The target was tRNA(fMet)-specific endonuclease VapC from Granulicella aggregans, possibly one domain of it, and the binder was an antibody Fv with a heavy and a light chain.
Target sequence: MIQQRQYMLDTNMASYIIKGTHPNVSSRLTQVPMDQLLISAVTEGELIYGLERKPNATALRRLVESFLQIVTVLPWDSVVARVYGTVRANLETQGTPMGNLDTMIGAHSLAVGAVVVTHDKAFRHIFGLQLEDWTV
Starting binder, the running best at the outset: VH: QVQLQESGPGLVKPSETLSLTCTVSGGSISSYSSSWVRQPPGKGLEWIGYIYDGVNTNYNPSLKSRLTISVDMSKSQFSLTLSSATAADTAVYYCARKYNSFDVPRRYYWGQGTLVTVSS VL: DIVMTQSPLSLPVTPGEPASISCRSSQSLSENSALLQLAWYLQKPGQSPQLLIYLVYRRDSGVPDRFSGSGSGTDFTLKISRVEAEDVGVYYCMQSEDYPRTFGQGTRLEIK

In silico complex, binder last:
């Protein structure tokens, strides 16, 4: 039986949804069943960081809460960490480095067999990773 | 399995303080929001307020001057007090918590409700 | 306060037939349409409320797909494609876009 596709949103995509700045992303989000929408715990951490920088932003906090209701947050565990080590080393050997957090997210998507949803073309350098860009 | 249970006196005299406790089992109380909702007999639902992160509160303005919501981490409980009770405070009181982590099903959990009557 | 107005207030339905409940807000709730905080609850007789729909259109876990939600701006609708006996109870819409959070007055769904 073919398993349904899983989508891991990167941090920028999550931000676009939360801020409501990209109609194509929001439209595509509403078409995907909730059990197919993932984020890494790394992305959750980035969202919480954004809230902590703006402690009086109660409206933003409610939006982040609403977003977290529609995605599954996956833990970044030892299995993912081993994939990350390989991915990072390969990117360095290729001369195509990425930011550390983006590399962690890309490795996470690869490890769970998800399509990474991103506008950042740097993710193409991760061997075996499937990408979609919901901004287009 | 997360469960919530309201407890407290079913009868409160006018001008006294209405006090309720919600006991949480099967899940952590240390994060997420803890809420109170009430329903006067035969009427609709009214949001009372919530507390999140153990310290940050948001109260219905109509109740704010009389209302306190607090958390006791050591007993896995959160509480409601409403001072200067009147007959208008007679209602079924519900506690509720929202969970949104991978280790507890992502949903709202409600207690069974407890009737509090304010009468002399 | 944002007033939520439901119609009808009483809804007798023949089993197997569709049902539709309207909820209208006193002001637009459209700040972010993908994350618009409008929910529907069902309170079955003698029970606490249970969440059916959140964010206008998303079903809560375990809610049958005969329930669907839609709407934008000030007008929101809950639809039941085929009413079953266990659907009896009072349906409430609730907004969390602004404080205080407010409920509609309720729609009592009954079997004819």
């Amino acid at each position: 039986m073919i398993q349904q596709r899983q989508y891991m949103l990167d941090t920028n995509m999550a931000s676009y949804i939360i801020k409501g700045t990209h109609p194509n992303v929001s439209s595509r989000l509403t078409q995907v069943p909730m059990d197919q929408l993932l984020i890494s715990a790394v992305t959750e951490g980035e969202l919480i960081y954004g809230l902590e920088r703006k402690p009086n932003a109660t409206a933003l906090r409610r939006l982040v809460e609403s977003f977290l209701q529609i995605v599954t947050v996956l833990p970044w565990d030892s299995v993912v960490a081993r994939v990350y080590g390989t991915v990072r080393a390969n990117l360095e050997t290729q001369g195509t480095p990425m930011g550390n957090l983006d590399t962690m997210i890309g490795a996470h998507s690869l490890a769970v067999g998800a399509v990474v949803v991103t506008h950042d073309k740097a993710f193409r350098h991760i061997f075996g990773l499937q990408l979609e860009d919901w901004t287009v | 399995q997360v469960q919530l249970q309201e407890s407290g006196p079913g009868l409160v005299k006018p001008s006294e303080t209405l006090s309720l406790t919600c006991t949480v089992s099967g899940g952590s109380i240390s994060s997420y929001s803890s809420s109170w909702v009430r329903q006067p007999p035969g009427k609709g639902l009214e949001w009372i307020g919530y507390i999140y992160d153990g310290v940050n509160t948001n109260y219905n303005p109509s109740l704010k001057s009389r209302l306190t919501i607090s958390v006791d981490m050591s007993k896995s409980q959160f509480s409601l007090t409403l001072s200067s009770a009147t007959a208008a405070d007679t209602a079924v009181y519900y506690c509720a918590r929202k969970y949104n982590s991978f280790d507890v099903p992502r949903r709202y959990y409600w207690g069974q409700g407890t009737l509090v009557t304010v009468s002399s | 306060d944002i007033v939520m107005t439901q119609s009808p207030l009483s809804l007798p339905v023949t089993p197997g037939e569709p049902a539709s409940i309207s909820c209208r807000s006193s002001q637009s709730l459209s700040e972010n349409s993908a994350l618009l905080q409008l929910a529907w609850y069902l309170q079955k007789p003698g029970q606490s409320p249970q969440l059916l729909i959140y964010l206008v259109y998303r079903r809560d876990s375990g809610v049958p797909d005969r329930f669907s939600g839609s709407g934008s701006g000030t007008d929101f609708t809950l639809k039941i494609s085929r009413v079953e006996a266990e659907d009896v109870g009072v349906y409430y819409c609730m907004q969390s876009e602004d404080y205080p959070r407010t409920f509609g007055q309720g729609t009592r769904l009954e079997i004819k």
Every structure, contact and outcome below was computed, not measured, and any of them could be wrong. Residues are numbered sequentially along each chain.

The first trial combined three replacements: heavy Tyr52His in CDR-H2, light Leu35Asp in CDR-L1 and light Glu97Tyr in CDR-L3. The model gave the starting binder no dependable placement on the target, so none of the old residues had contacts that could be trusted. As long as these three replacements were included, the binder was predicted to underperform the running best, which stayed as it was. The new residues had no reliable contacts either. Asp35 put a charge where a greasy side chain had been, a possible handicap, but the three effects could not be separated.

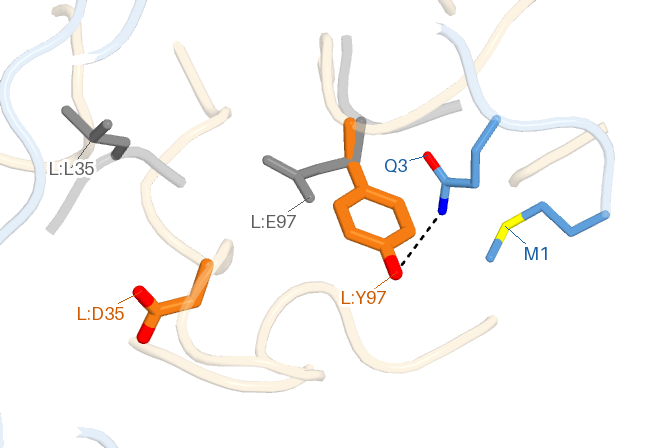
Light Leu35Asp and Glu97Tyr, with the old binder laid onto the new pose; old side chains are gray, new ones orange, and target residues Met1 and Gln3 blue. Here and below, any dashes link polar atoms that lie close in one sampled model; only those that persist from model to model count as bonds in the text.

The second trial joined heavy Tyr52Asp with light Asn32Tyr in CDR-L1 and light Arg58Trp in CDR-L2. The old residues still had no dependable contacts. Against the target, the triple variant was predicted to perform worse than the running best, and it was set aside. No trustworthy contacts appeared for Asp52, Tyr32 or Trp58, so the model offered no structural explanation.

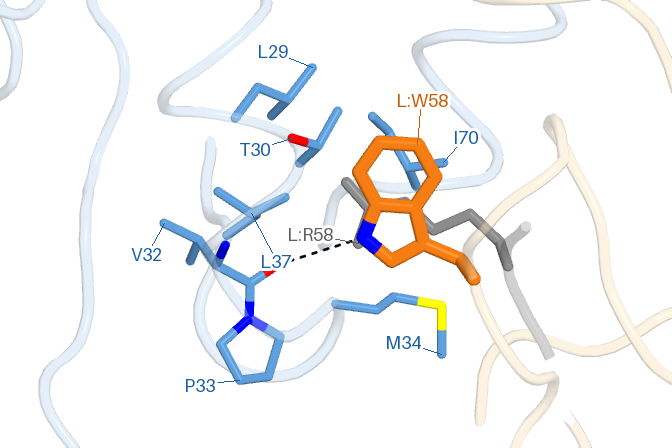
Light Arg58Trp, drawn with target residues Leu29, Thr30, Val32, Pro33, Met34, Leu37 and Ile70.

The third trial paired heavy Tyr52Trp, which kept an aromatic ring in CDR-H2, with heavy Arg106Asn, which removed a positive charge from CDR-H3. Neither old residue had a settled partner on the target. Owing to the pair, the complex was predicted to weaken, and the running best was kept. Trp52 and Asn106 gained no reliable contacts, and nothing showed which of them mattered more.

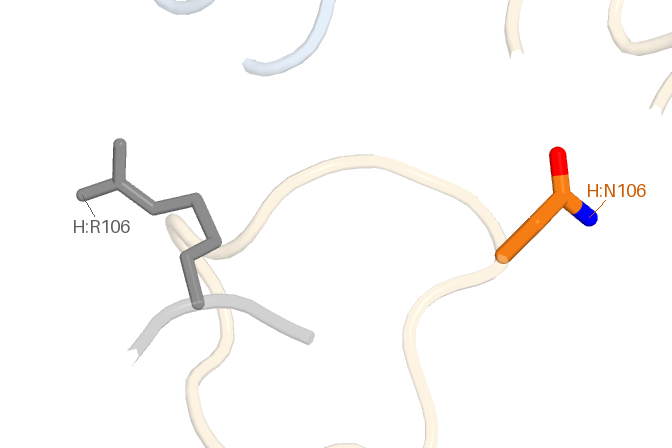
Heavy Arg106Asn, with the old binder laid onto the new pose; no target residue lies close enough to be drawn.

The fourth trial changed two CDR-H3 residues, heavy Ser101Thr and heavy Arg106Gly, together with light Tyr99His in CDR-L3. Again the old contacts were undefined. With all three swapped in, the binder was predicted to end up a weaker binder, and the running best did not change. The new residues were no better placed. Gly106 has no side chain with which to replace the long, charged arginine, which may have contributed.

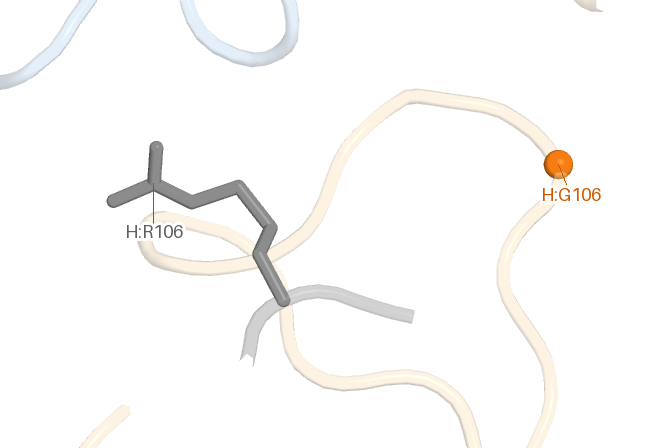
Heavy Arg106Gly, with the old binder laid onto the new pose; no target residue lies close enough to be drawn.

The fifth trial stayed in the light chain, with Asn32Asp in CDR-L1 and Tyr54Phe in the framework beside CDR-L2. Asn32 and Tyr54 had no dependable contacts beforehand. Within the binder, the two changes were predicted to decrease its affinity for the target, so they were dropped. Asp32 added a negative charge and Phe54 lost a hydroxyl, but without reliable contacts neither could be blamed.

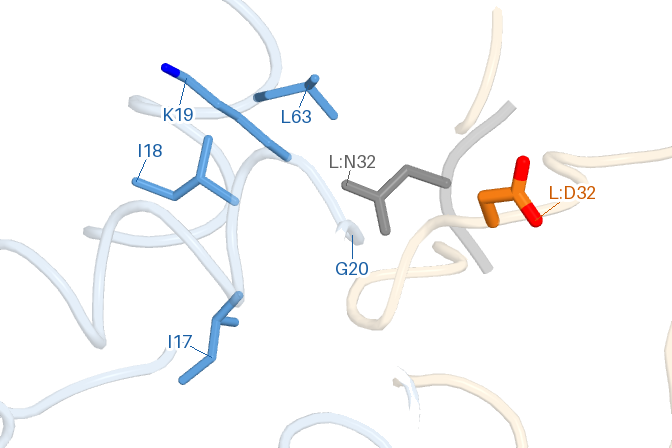
Light Asn32Asp, drawn with target residues Ile17, Ile18, Lys19, Gly20 and Leu63.

The sixth trial returned to CDR-H3 with heavy Phe102Tyr and heavy Arg106Asn. The contacts of Phe102 and Arg106 were still unresolved. As long as both replacements were present, the binder was predicted to fall short of the running best, which stood. Tyr102 and Asn106 had no settled contacts. This was the second poorer prediction to include Arg106Asn, though each time it had a different companion.

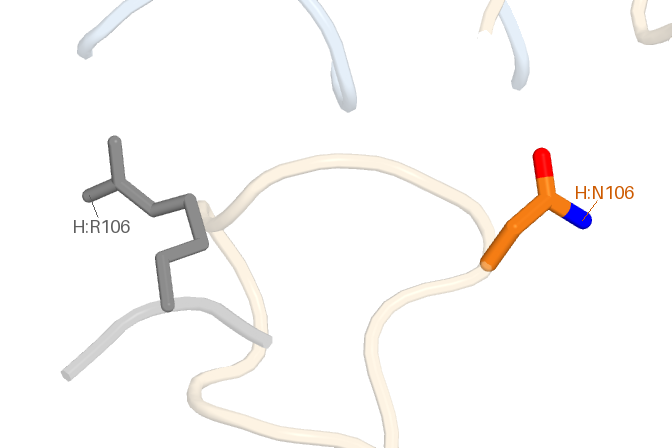
Heavy Arg106Asn, with the old binder laid onto the new pose; no target residue lies close enough to be drawn.

The seventh trial combined light Tyr54Ala with light Tyr99Asp, trading two aromatic side chains for a small one and an acidic one. Neither tyrosine had a dependable contact before. Against the target, the double variant was predicted to perform better than the running best, and it became the new one. The model now placed the binder more clearly: Ala54 lightly touched target Met34, and Asp99 lay against target Arg62. The opposite charges of Asp99 and Arg62 probably suited each other, but the gain belonged to the pair.

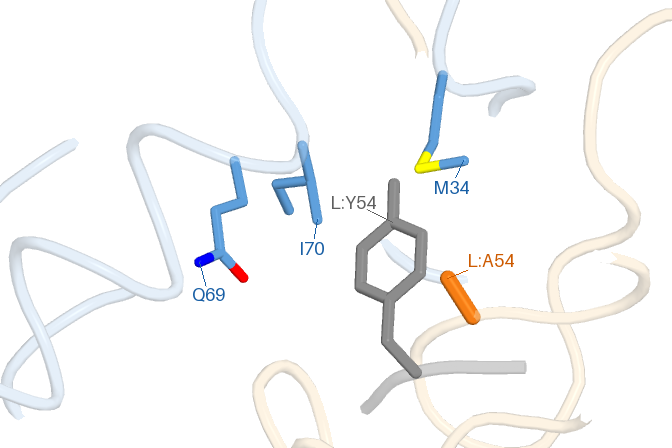
Light Tyr54Ala, drawn with target residues Met34, Gln69 and Ile70.

The eighth trial made three light-chain replacements: Leu35Tyr and Gln37Thr in CDR-L1, and Glu97Ser in CDR-L3. In the running best, Leu35 nestled among target Ile17, Ile18, Phe67 and Ile70, Gln37 lay against Ser66, and the backbone of Glu97 hydrogen-bonded to Arg62. Owing to the three changes, the complex was predicted to weaken greatly, and the running best was retained. None of the new residues had a dependable contact. Tyr35 was bulkier and more polar than leucine, perhaps a poorer match for that greasy pocket.

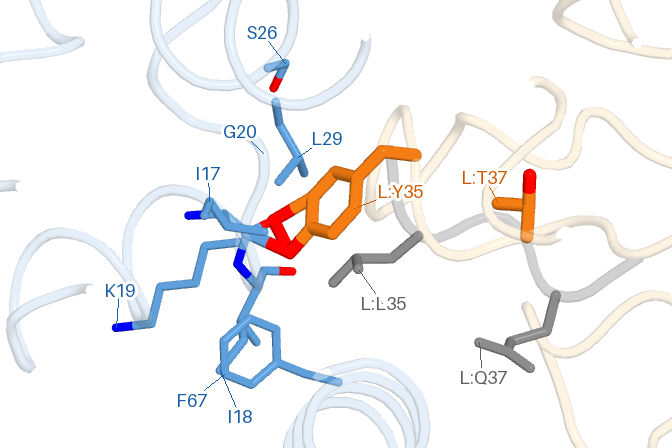
Light Leu35Tyr and Gln37Thr, drawn with target residues Ile17, Ile18, Lys19, Gly20, Ser26, Leu29 and Phe67.

The ninth trial was a lone replacement, light Leu55Tyr in CDR-L2. Leu55 had rested on target Ile70. With Tyr55 swapped in, the binder was predicted to end up a stronger binder, and the replacement was carried forward. Tyr55 kept the contact with Ile70. Nearby, the backbone of light Leu35 gained a hydrogen bond to Ser66 while its side chain lost touch with Ile18. The larger aromatic surface may have helped, and here the predicted gain could be assigned to one replacement.

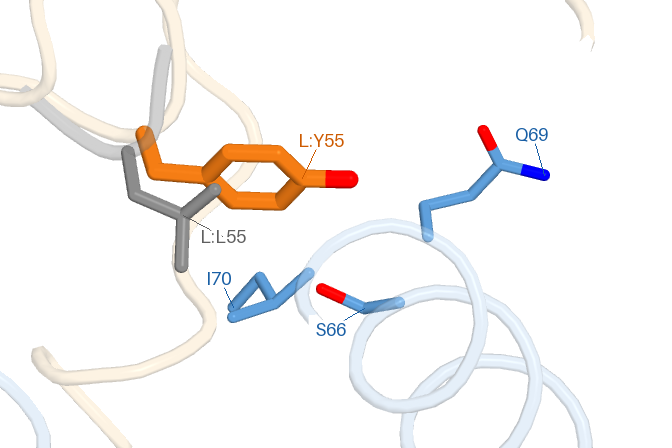
Light Leu55Tyr, drawn with target residues Ser66, Gln69 and Ile70.

The tenth trial put heavy Asn100Leu in CDR-H3 alongside light Tyr55Leu, which restored the earlier residue. The Asn100 side chain had hydrogen-bonded to the backbone of target Leu68, Gln69 and Val71 and lain against Gln69; Tyr55 had covered Ile70. Within the binder, this pair was predicted to decrease its affinity for the target, and the running best stayed. Leu100 touched Glu65, Leu68 and Gln69, while Leu55 moved to Ser66. Heavy Arg106 also lost its contact with Met34. Leucine's side chain cannot form the hydrogen bonds asparagine had made, a likely part of the loss.

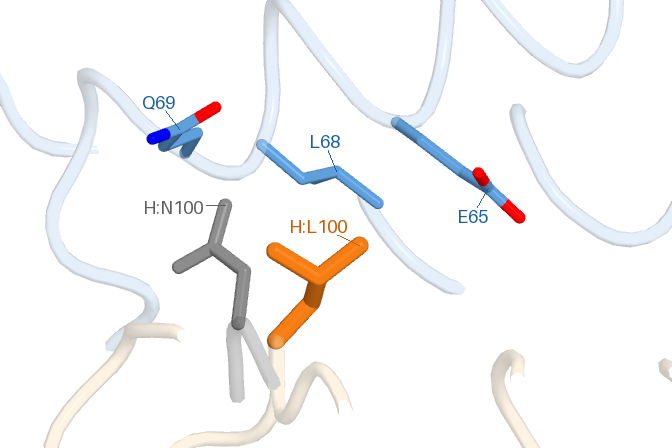
Heavy Asn100Leu, with the old binder laid onto the new pose and target residues Glu65, Leu68 and Gln69 drawn.

The eleventh trial paired light Leu35Ile with light Tyr57Glu in CDR-L2. Leu35 had touched target Ile17, Leu63 and Phe67, with its backbone hydrogen-bonded to Ser66, and Tyr57 had covered Thr30. As long as both replacements were included, the binder was predicted to underperform the running best, so neither was kept. Ile35 met Leu63, Ser66 and Ile70 instead, and Glu57 only grazed Thr30. Light Gln37, Tyr55 and Arg58 each gained a contact, yet heavy Asn100 lost its packing against Gln69. Glutamate's smaller, charged side chain probably covered Thr30 less well than tyrosine had.

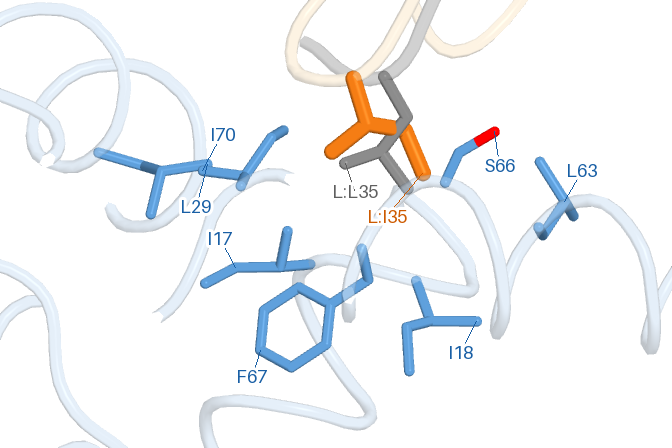
Light Leu35Ile, drawn with target residues Ile17, Ile18, Leu29, Leu63, Ser66, Phe67 and Ile70.

The twelfth trial brought together light Ser30Asp and Ala34Ile in CDR-L1 and light Asp99Gln in CDR-L3. Ser30 had grazed target Leu63, Ala34 had made slight contact with Ser26, Leu29, Thr30 and Ile70, and Asp99 had formed a salt bridge with Arg62. Against the target, the triple variant was predicted to perform far worse than the running best, which was left unchanged. No dependable contacts remained for the new residues. Neutral Gln99 could not have kept the salt bridge, a plausible part of the loss.

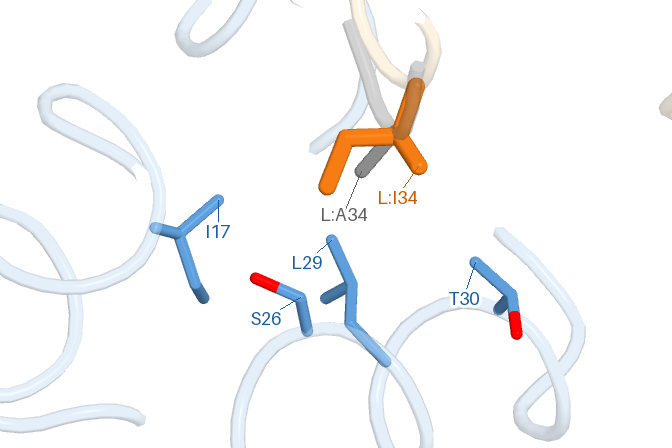
Light Ala34Ile, drawn with target residues Ile17, Ser26, Leu29 and Thr30.

The thirteenth trial joined heavy Phe102Glu with light Asn32Ile. Phe102 had sat against target Pro75. The Asn32 side chain had hydrogen-bonded to the backbone of Ile17 and Ile18 and touched Leu63. Owing to this pair, the complex was predicted to weaken greatly, and the running best was kept. Neither new residue had a reliable contact. Isoleucine's side chain cannot hydrogen-bond, so it probably could not stand in for Asn32.

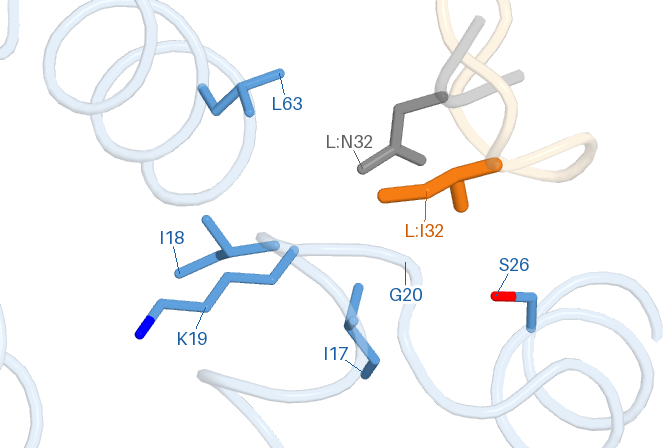
Light Asn32Ile, drawn with target residues Ile17, Ile18, Lys19, Gly20, Ser26 and Leu63.

The fourteenth trial combined heavy Asn100Asp with light Asn32Tyr. Both asparagines had used their side chains to hydrogen-bond to target backbone, Asn100 at Leu68, Gln69 and Val71, and Asn32 at Ile17 and Ile18. With both swapped out, the binder was predicted to end up a much weaker binder, and the running best stood. The new residues had no dependable contacts. Asp100 carried a negative charge and Tyr32 far more bulk, so each may have been a poor substitute for a small neutral amide.

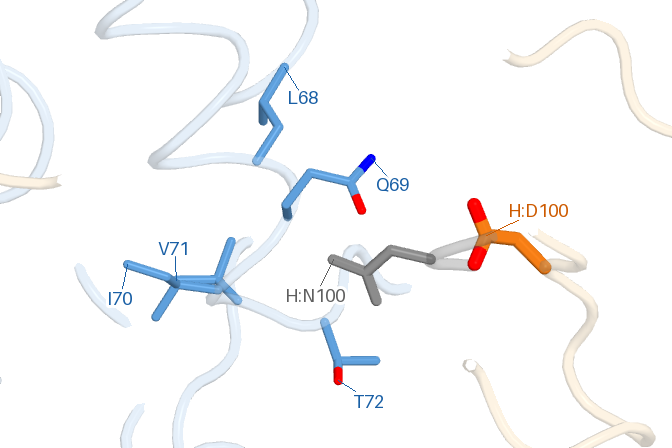
Heavy Asn100Asp, with the variant laid onto the earlier design's pose and target residues Leu68, Gln69, Ile70, Val71 and Thr72 drawn.

The fifteenth trial introduced three aromatic residues: heavy Ser33Tyr in CDR-H1, heavy Tyr52Trp in CDR-H2 and light Ser33Phe in CDR-L1. None of the old residues had a steady contact with the target. Within the binder, the three changes together were predicted to increase its affinity for the target, and the variant became the running best. Phe33 settled against target Ser26, Ser27 and Thr30, while heavy Tyr33 grazed Glu65 and Gln69, and Trp52 grazed Arg61 and Glu65. Light Ala34 gained contact with Ser26, and light Tyr55 a hydrogen bond to Ser66. Larger side chains probably covered more of the target, but the share owed to each was unknown.

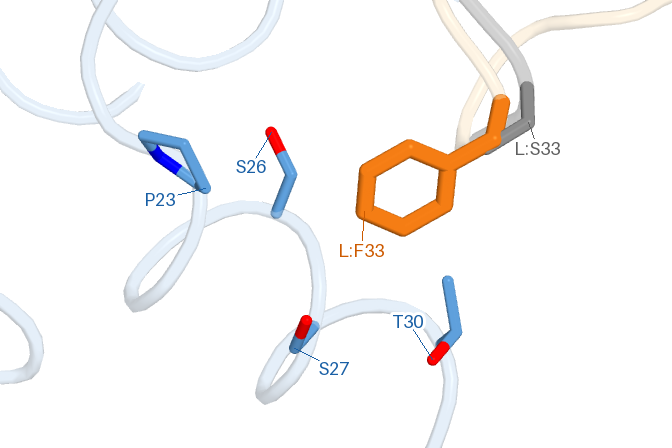
Light Ser33Phe, drawn with target residues Pro23, Ser26, Ser27 and Thr30.

The sixteenth trial paired light Arg58Lys with light Arg101Phe in CDR-L3. The Arg58 side chain had hydrogen-bonded to the backbone of target Leu29 and Val32 and rested on Met34; Arg101 had sat near Arg62, a like charge. As long as both replacements were included, the binder was predicted to fall far behind the running best, and they were rejected. Lys58 kept all of arginine's listed contacts, Phe101 found no steady one, and light Asn32 lost touch with Leu63. These contacts did not explain so large a drop, especially as a like-charge pairing had been removed.

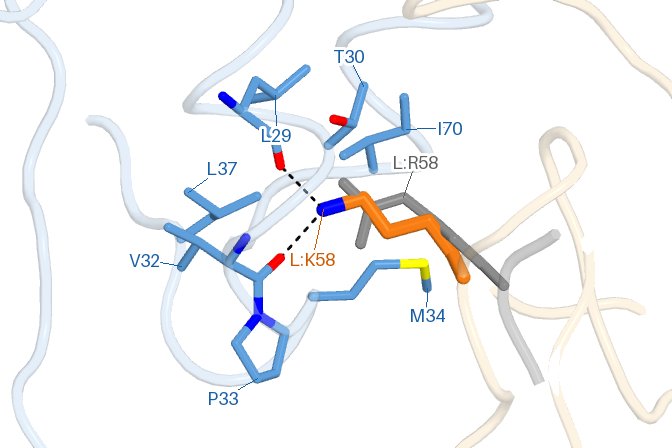
Light Arg58Lys, drawn with target residues Leu29, Thr30, Val32, Pro33, Met34, Leu37 and Ile70.

The best design overall was therefore the one from the fifteenth trial, predicted to be far better than the starting binder, with moderate confidence in its interface. It carried heavy Ser33Tyr and Tyr52Trp, and light Ser33Phe, Tyr54Ala, Leu55Tyr and Tyr99Asp.
Final binder: VH: QVQLQESGPGLVKPSETLSLTCTVSGGSISSYYSSWVRQPPGKGLEWIGYIWDGVNTNYNPSLKSRLTISVDMSKSQFSLTLSSATAADTAVYYCARKYNSFDVPRRYYWGQGTLVTVSS VL: DIVMTQSPLSLPVTPGEPASISCRSSQSLSENFALLQLAWYLQKPGQSPQLLIAYVYRRDSGVPDRFSGSGSGTDFTLKISRVEAEDVGVYYCMQSEDDPRTFGQGTRLEIK

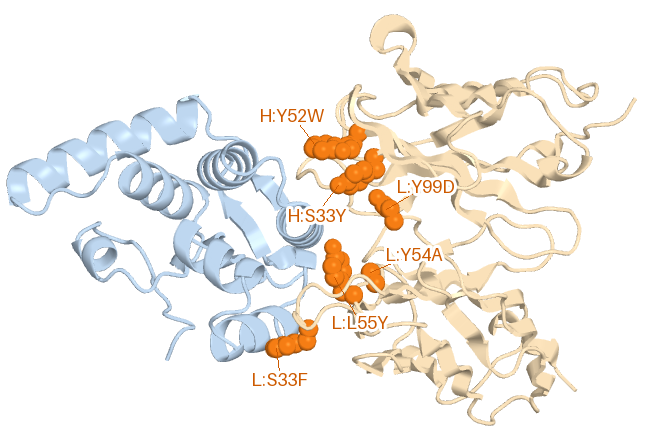
The whole final complex, with the target pale blue, the binder pale orange, and the side chains that differ from the start shown as orange spheres.

For this target, the predictions favored a light chain that covers the greasy patch around Ile17, Ile18, Leu63, Phe67 and Ile70, and a heavy-chain CDR-H3 that reaches the backbone from Leu68 to Val71. Light position 35 sat in the greasy patch and did best as leucine: aspartate, tyrosine and isoleucine all appeared in poorer variants, always with company. Light 55 favored tyrosine, the one preference supported by a lone replacement. Light 32 and heavy 100 favored asparagine, whose side chain could hydrogen-bond to target backbone; every alternative tried at either position came out worse, though never alone.

Arg62 on the target seemed to want an acid at light 99, where aspartate formed a salt bridge and where histidine and glutamine featured in losing combinations. Aromatic residues at light 33, heavy 33 and heavy 52 arrived together in a better design, with light Phe33 making the firmest contacts of the three. Trp52 had also appeared in an earlier, poorer pair, so its own value remained open. Heavy Phe102, against Leu74 and Pro75, and heavy Arg106, bonded to Thr72 and to the backbone of Met34, Ile70 and Val71, were best left alone on present evidence, as was light Arg58, where even lysine came with a large predicted loss.

What the predictions advised against was charge or extra polarity in the greasy patch, loss of the asparagine side chains that bond to backbone, and loss of the acid facing Arg62. Light Arg101 remained a puzzle: its charge looked unhelpful beside Arg62, yet the only variant lacking it fared far worse, in company with Arg58Lys. Testing those two replacements separately would be the clearest way to settle that question.